The binder covers a surface formed by the target's proline-rich N-terminal stretch and nearby helices, where hydrophobic side chains lie among charged ones. The target is a chemoreceptor zinc-binding domain-containing protein from Marinibacterium profundimaris, possibly just one domain of it, and the binder is a nanobody. All structures and outcomes here express a prediction model's view of the interface; none comes from an experiment.

Target sequence: MNDAAPADLPPDTSILRAGIEDALADHNAMKQRLRNATRGGLLPGPALAISSEDTCRFGRWLQRLKQLPAIARSPHFRAVVTAHGALHRAAGHVARLIEDGQRDRATEELDGEAYRGAAGVLIAELEAWQRSL

Starting nanobody: QVQLVESGGGLVQPGGSLRLSCAASGFTISSSLMGWYRQAPGKQRELVARFWGSLFTKYADSVKGRFTISGDNAKNTVYLQMNSLKPEDTAVYYCNAISLLFYVDPDNYNYWGQGTQVTVSS

The predicted pose of the binder on its target:
Amino acid sequence: MNDAAPADLPPDTSILRAGIEDALADHNAMKQRLRNATRGGLLPGPALAISSEDTCRFGRWLQRLKQLPAIARSPHFRAVVTAHGALHRAAGHVARLIEDGQRDRATEELDGEAYRGAAGVLIAELEAWQRSL
Amino acid sequence: QVQLVESGGGLVQPGGSLRLSCAASGFTISSSLMGWYRQAPGKQRELVARFWGSLFTKYADSVKGRFTISGDNAKNTVYLQMNSLKPEDTAVYYCNAISLLFYVDPDNYNYWGQGTQVTVSS
Repeated sequence: MNDAAPADLPPDTSILRAGIEDALADHNAMKQRLRNATRGGLLPGPALAISSEDTCRFGRWLQRLKQLPAIARSPHFRAVVTAHGALHRAAGHVARLIEDGQRDRATEELDGEAYRGAAGVLIAELEAWQRSL
Repeated sequence: QVQLVESGGGLVQPGGSLRLSCAASGFTISSSLMGWYRQAPGKQRELVARFWGSLFTKYADSVKGRFTISGDNAKNTVYLQMNSLKPEDTAVYYCNAISLLFYVDPDNYNYWGQGTQVTVSS
């Protein structure tokens, strides 16, 4: 029939809210795995990989979203990107201490301001971003 | 299986028009950043137009006012209307889709069509 008919093409913005919920769950799970590793459990990967925000699926998702200027310019999005990077650097430091056999220091770092601060900012900014959608 | 099937390319004279189509399957265009790129011989592939529905649209400066990207959710198809074509528009045009879903295969979220040739010459 008419393959040229004009159509309103609404984007499916519900995928943004869903992705934020999944990101919160992923980073809570990462914290739990790091906590278990401070107690003798296995690390979820090498410390170098854990320290890289570009290798997790949330980090890769953020890179895809940066191609949308309205999202990339959002103060909430920018704060999420910054806090996510800081969280991964703190997580990588915890993981390095575990690899080096320094589990007591790793516990102190996981409970320390660098990790808790970055995680707290990330959670708060993800929740604020979700409310703004 | 994700597929992007392009059609509508061809040979036109300067000042002419063409409409490219990109039929998508295996995903929905409403949850993806859809776009058109082009590559002329000896040049890097360049963005022509991208959009995520009414929320975001971007055009290359060289095509603004002449080209229009659009879509049809019911047909899961993206279009590029190209008007006032110039010899500089001669290139292979590629449809591109980047999934905006959180859960994607890390090696399989960015899809390209095979390309369709557009040639603008007297």

Residues are numbered sequentially along each chain, not by an antibody scheme. Mutations are always in the binder, and each mutant is compared with the parent, the best design so far.

What happens when the starting design receives Ile98Met and Tyr103Arg, both in CDR3?

Result: The modelled interface improves greatly, and this mutant becomes the parent. Tyr103 lies against target Asp22 and Arg57; arginine forms a salt bridge with Asp22, although it also puts positive charge near Arg57. Met98 keeps isoleucine's contact with target Arg64 and reaches Gln67, while binder Leu33 gains target Leu68. Charge pairing and extra packing may both contribute.

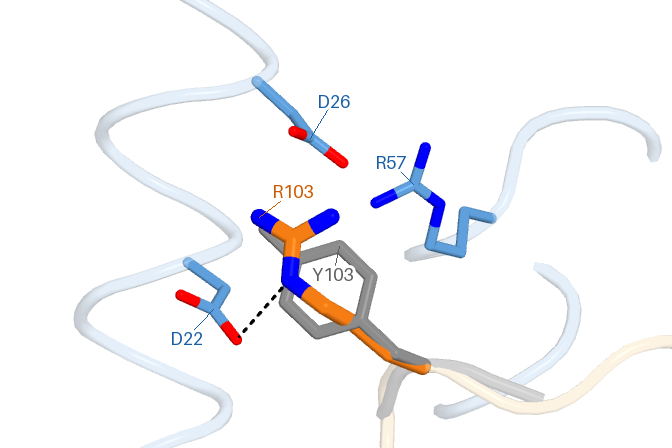
Tyr103Arg beside target Asp22, Asp26 and Arg57, with the old side chain gray, the new one orange and target residues blue. Only one of the repeated predictions is pictured each time, with dashes for its possible hydrogen bonds; the text follows the consensus of the predictions, so the two can differ.

How does the parent respond to Ser99Asp and Leu101Asn in CDR3?

Result: The mutant falls far behind in the prediction. In the parent, both positions make backbone hydrogen bonds to target Arg64, and Leu101 also touches target Ile15. The mutant cannot be placed reliably, so no new contacts explain the loss.

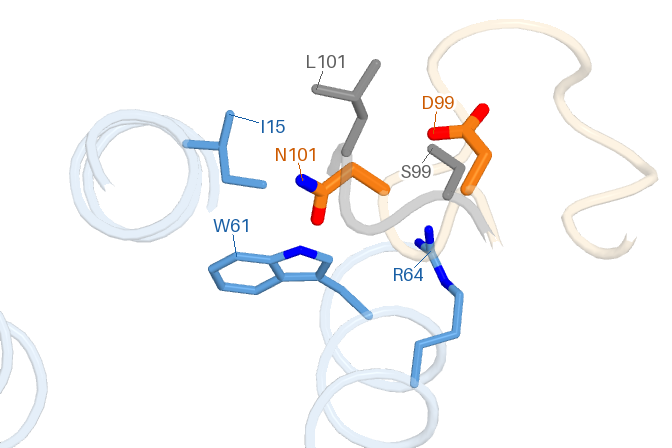
Leu101Asn and Ser99Asp laid onto the parent's pose, near target Ile15, Trp61 and Arg64.

What about Ser99Tyr with Phe102Val, in the same loop?

Result: The modelled interface deteriorates sharply. Phe102 spans a broad target patch, including Gly19, Asp22, Arg57, Phe58 and Trp61. Valine may cover it poorly, or tyrosine may disturb the backbone bond from position 99 to target Arg64, but the pose is too uncertain to tell.

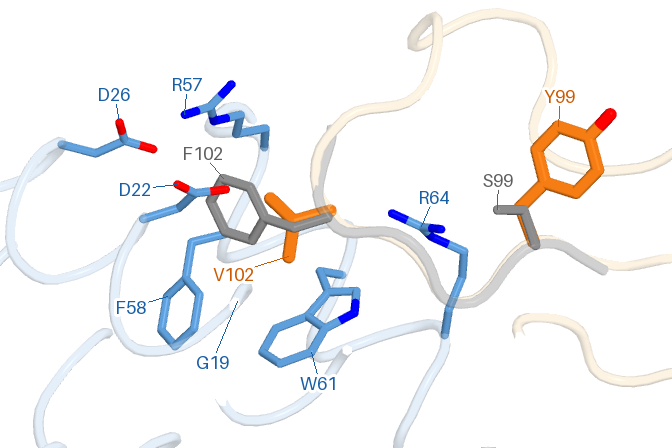
Phe102Val and Ser99Tyr, with target residues including Asp22, Phe58, Trp61 and Arg64.

How does Gly53Ala in CDR2 fare alongside Ser99Asp in CDR3?

Result: This pair comes out far behind in the prediction. Gly53 only grazes target Leu9 and Pro11, and Ser99 bonds through its backbone to target Arg64. With no dependable pose for the mutant, the effects of the added methyl group and the added charge remain unknown.

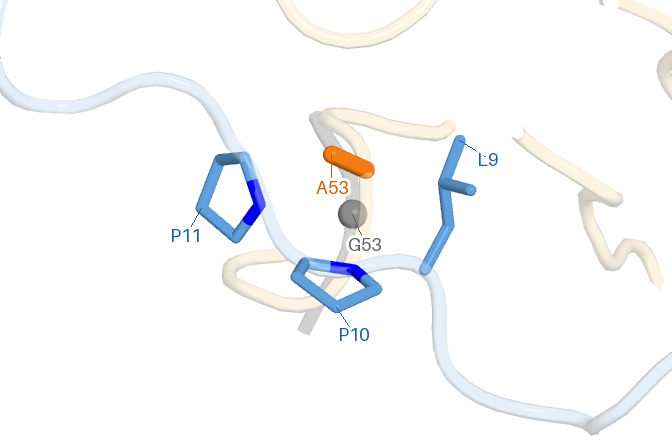
Gly53Ala laid onto the parent's pose, beside target Leu9, Pro10 and Pro11.

What follows from Ser30Lys in CDR1, Gly53His in CDR2 and Tyr109Lys in CDR3?

Result: The modelled interface deteriorates severely. Ser30 rests against target Pro11 and shares a backbone hydrogen bond with Asp12, while Tyr109 contacts target Arg60 and Arg64. Larger residues at 30 and 53 could crowd the N-terminal stretch, and the arginines could repel Lys109, but there is no trustworthy pose to confirm either idea.

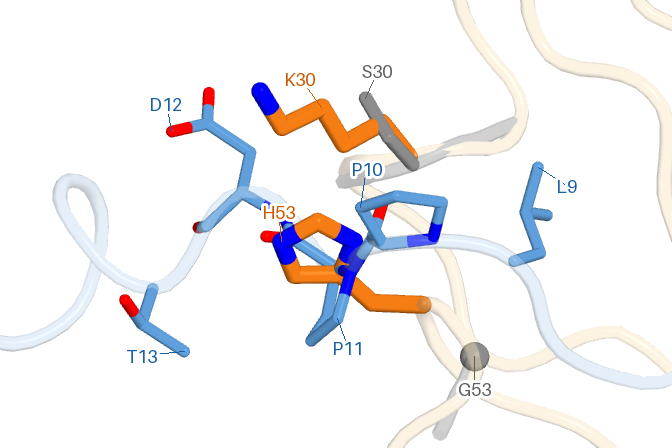
Ser30Lys and Gly53His laid onto the parent's pose, along target Leu9 through Thr13.

Suppose CDR3 regains its original residue through Met98Ile and also takes Ser99Asp?

Result: The prediction puts the mutant far behind, again without a settled pose. Met98 touches target Arg64 and Gln67, and isoleucine may give up the latter. Ser99Asp recurs in several failed mutants, making it a suspect in this parent, though it never appears alone.

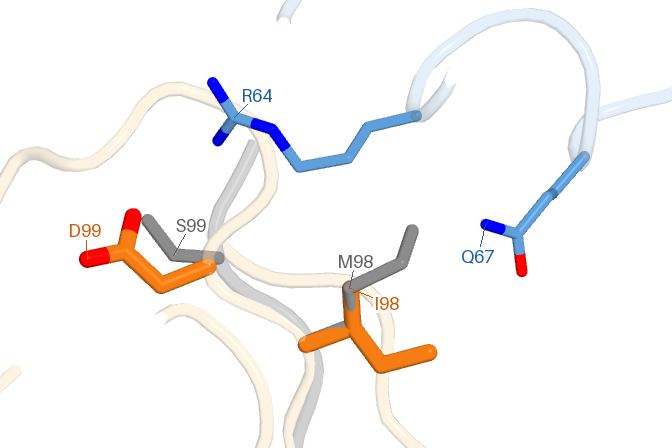
Met98Ile and Ser99Asp laid onto the parent's pose, near target Arg64 and Gln67.

What is the effect of Phe56Leu in CDR2 with Leu101Asp and Phe102Thr in CDR3?

Result: The modelled interface deteriorates greatly. The parent's Phe56 touches target Leu68 and Pro69, Leu101 meets Ile15, and Phe102 covers the patch around Trp61. Shrinking all these hydrophobic side chains, or making them polar, may cost too much packing at once, but the mutant's placement is uncertain.

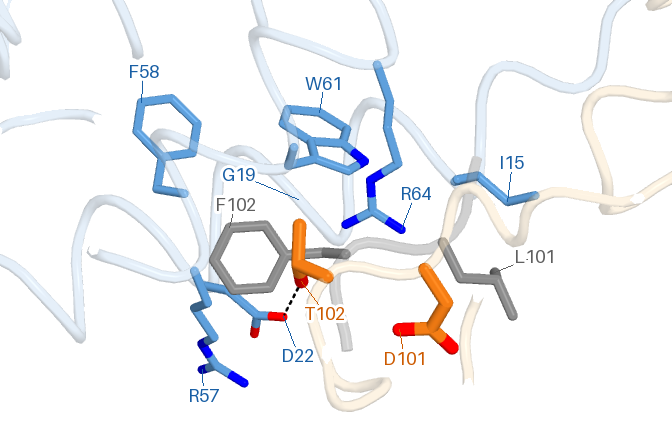
Phe102Thr and Leu101Asp, with target residues including Ile15, Asp22, Trp61 and Arg64.

Where do Ile29Ser in CDR1, Arg50Thr in CDR2 and Phe102Asn in CDR3 leave the design?

Result: They leave it far behind in the prediction. Asn102 touches target Gly19, Arg57 and Trp61 and hydrogen-bonds to Asp22, but gives up phenylalanine's contacts with Ala23, Asp26 and Phe58. Ser29 gains only a glancing contact with target Leu9, and Thr50 loses a faint one with Gln67. The new bond apparently cannot offset the combined changes.

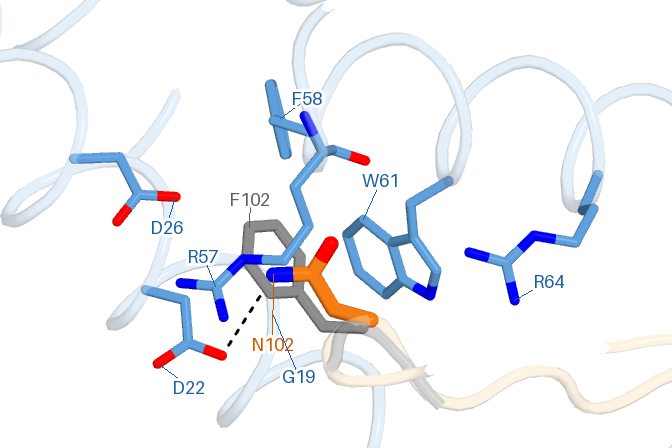
Phe102Asn, with target residues including Gly19, Asp22, Arg57, Phe58 and Trp61.

What happens with Ser99Asp, Leu101Asn and Phe102Pro together in CDR3?

Result: The modelled interface improves, and all three mutations pass into the new parent. Asp99 and Asn101 preserve the backbone bonds to target Arg64. Pro102 keeps target Gly19 and Trp61, but meets Ile15 and Ala18 in place of the rest of phenylalanine's patch. Binder Pro106 gains a backbone hydrogen bond to target Arg60, and binder Asp107 a salt bridge with it. Binder Arg103 no longer sits close to target Arg57, and binder Trp52 reaches target Ile71.

Ser99Asp and Leu101Asn fare very badly with Phe102, so proline makes the difference in this background, perhaps by fixing the loop in a suitable shape.

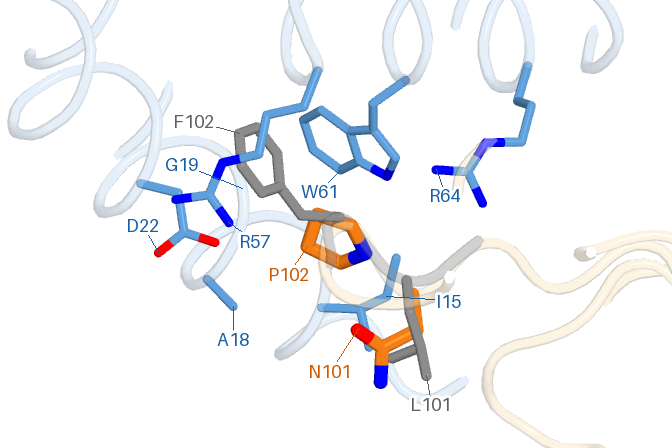
Phe102Pro and Leu101Asn, with target residues including Ile15, Ala18, Gly19, Trp61 and Arg64.

How does this parent take Ser31Lys in CDR1 and Leu55Trp in CDR2?

Result: The mutant comes out behind in the prediction. Lys31 adds target Asp12 to serine's contact with Ile15, and Trp55 extends beyond target Pro11 to Thr13, Leu16 and Ile71. However, binder Ser30 loses its backbone bond with target Asp12, and framework Asn73 its bond to target Pro10. The added bulk may displace the N-terminal stretch.

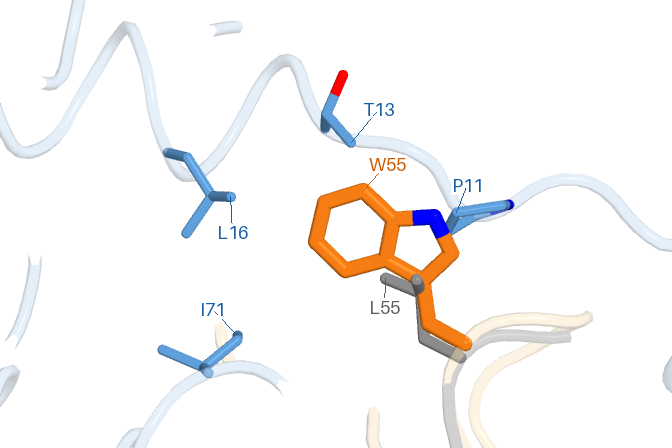
Leu55Trp beside target Pro11, Thr13, Leu16 and Ile71.

What do Pro102Ile and Asp107Ser do in CDR3?

Result: The modelled interface deteriorates steeply. Ile102 leaves target Ile15 and Ala18 for Asp22, Arg57 and Phe58, resembling the earlier phenylalanine. Target Arg60 loses both its salt bridge with position 107 and its bond to binder Pro106, and binder Arg103 again approaches target Arg57. This fits a shaping role for proline, though the lost charge could matter as much.

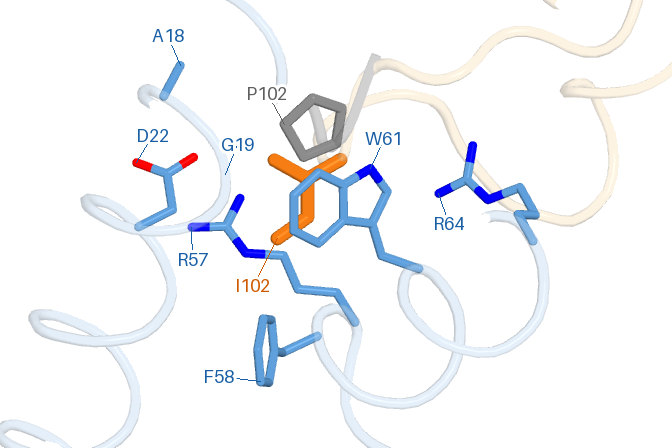
Pro102Ile, with target residues including Ala18, Asp22, Arg57, Phe58 and Trp61.

How do Phe51Trp, Gly53Trp and Tyr59His, all in CDR2, affect the design?

Result: The prediction places this mutant behind, with a shifted pose. Trp51 loses phenylalanine's contact with target Leu9, while Trp53 presses against target Pro10, Pro11 and Asp12. Position 59 has no lasting contact either way. The backbone bonds from binder Ser30 to target Asp12 and binder Ser54 to target Leu9 disappear, suggesting that the large rings disrupt a close fit.

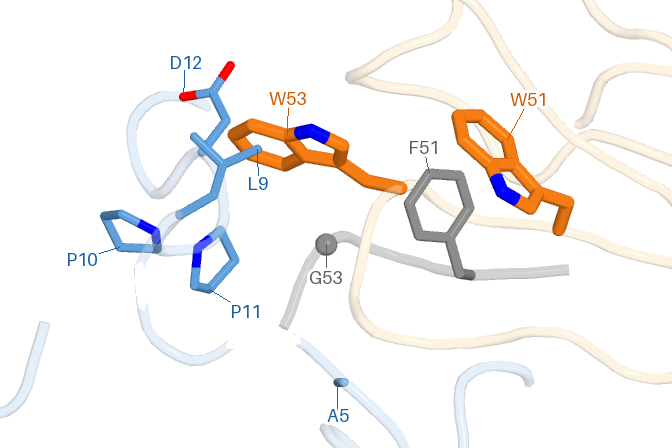
Gly53Trp and Phe51Trp near target Ala5 and Leu9 through Asp12.

What comes of Phe56Glu and Lys58Glu in CDR2?

Result: The mutant comes out ahead in the prediction and becomes the parent. Glu56 gives up phenylalanine's contact with target Leu68, keeps Pro69 and accepts a hydrogen bond from the backbone of Ala70. A carboxylate suits such an available backbone amide. Position 58 makes no persistent contact before or after, though an indirect effect of its charge reversal remains possible.

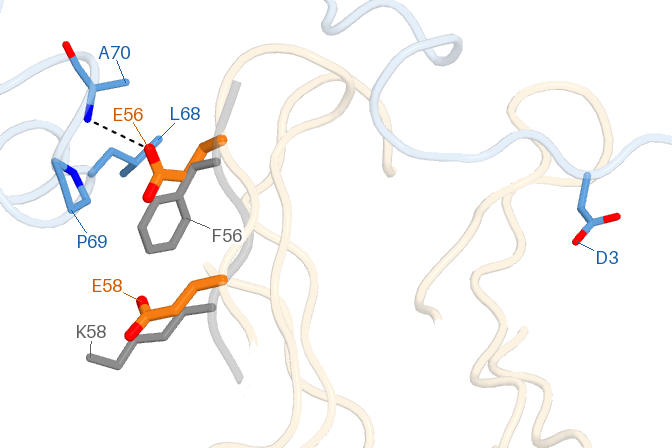
Phe56Glu and Lys58Glu, with target Asp3, Leu68, Pro69 and Ala70.

What if Leu33Met in CDR1 is combined with Trp52Met in CDR2?

Result: The modelled interface deteriorates heavily. Trp52 bridges target Pro11, Ile15, Leu16, Leu68 and Ile71, whereas methionine retains only Leu68. Met33 still touches target Leu68, but binder Ser30 and Ser54 lose backbone bonds to target Asp12 and Pro6, respectively. Losing the broad indole ring is a plausible cause, although Leu33Met may contribute.

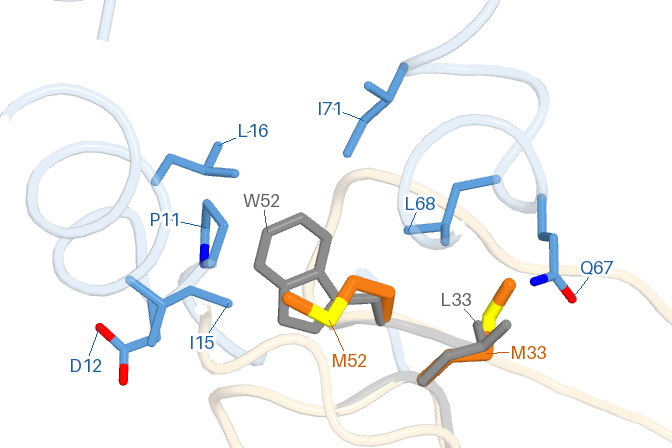
Trp52Met and Leu33Met, with target residues including Pro11, Ile15, Leu16, Leu68 and Ile71.

And how does Leu33Met fare with Tyr109Leu in CDR3?

Result: This mutant ends up far behind in the prediction. Met33 and Leu109 keep their predecessors' contacts with target Leu68 and Arg64, while binder Ser31 loses target Ile15 and framework Ser70 loses target Asp3. These modest changes do not readily explain so large a drop. Leu33Met is common to this mutant and the previous one, but is never isolated.

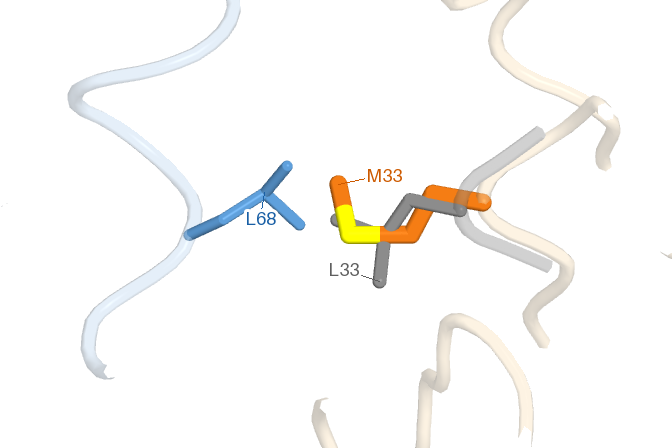
Leu33Met beside target Leu68.

The best design overall carries Phe56Glu, Lys58Glu, Ile98Met, Ser99Asp, Leu101Asn, Phe102Pro and Tyr103Arg. It comes out far ahead of the start, with a confidently predicted interface.

Final nanobody: QVQLVESGGGLVQPGGSLRLSCAASGFTISSSLMGWYRQAPGKQRELVARFWGSLETEYADSVKGRFTISGDNAKNTVYLQMNSLKPEDTAVYYCNAMDLNPRVDPDNYNYWGQGTQVTVSS

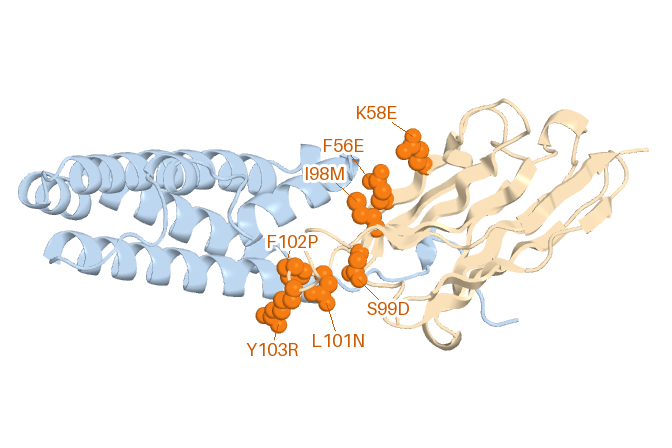
The final complex, with the target pale blue, the binder pale orange and side chains that differ from the start as orange spheres.

Against this target, the predictions favor a broad aromatic side chain at binder position 52, spanning the hydrophobic surface between the N-terminal stretch and the helices. Along that stretch, they favor small residues at 30, 31, 53 and 54 and intact backbone bonds to target Pro6, Leu9 and Asp12. Framework residues add to this, including binder Arg19 paired with target Asp3.

In CDR3, the favored arrangement has Met98 against target Arg64 and Gln67, backbone bonds from positions 99 to 101 to target Arg64 and Trp61, and proline at 102 when Asp99 and Asn101 are present. Complementary polar groups complete it: binder Arg103 with target Asp22, binder Asp107 with target Arg60, and binder Glu56 with the backbone of target Ala70.

The predictions argue against adding bulk beside the N-terminal stretch or replacing Leu33, Trp52, Pro102, Asp107 or Tyr109, although each warning rests on combined mutations. Extra side-chain contacts that come at the cost of backbone bonds are not expected to help.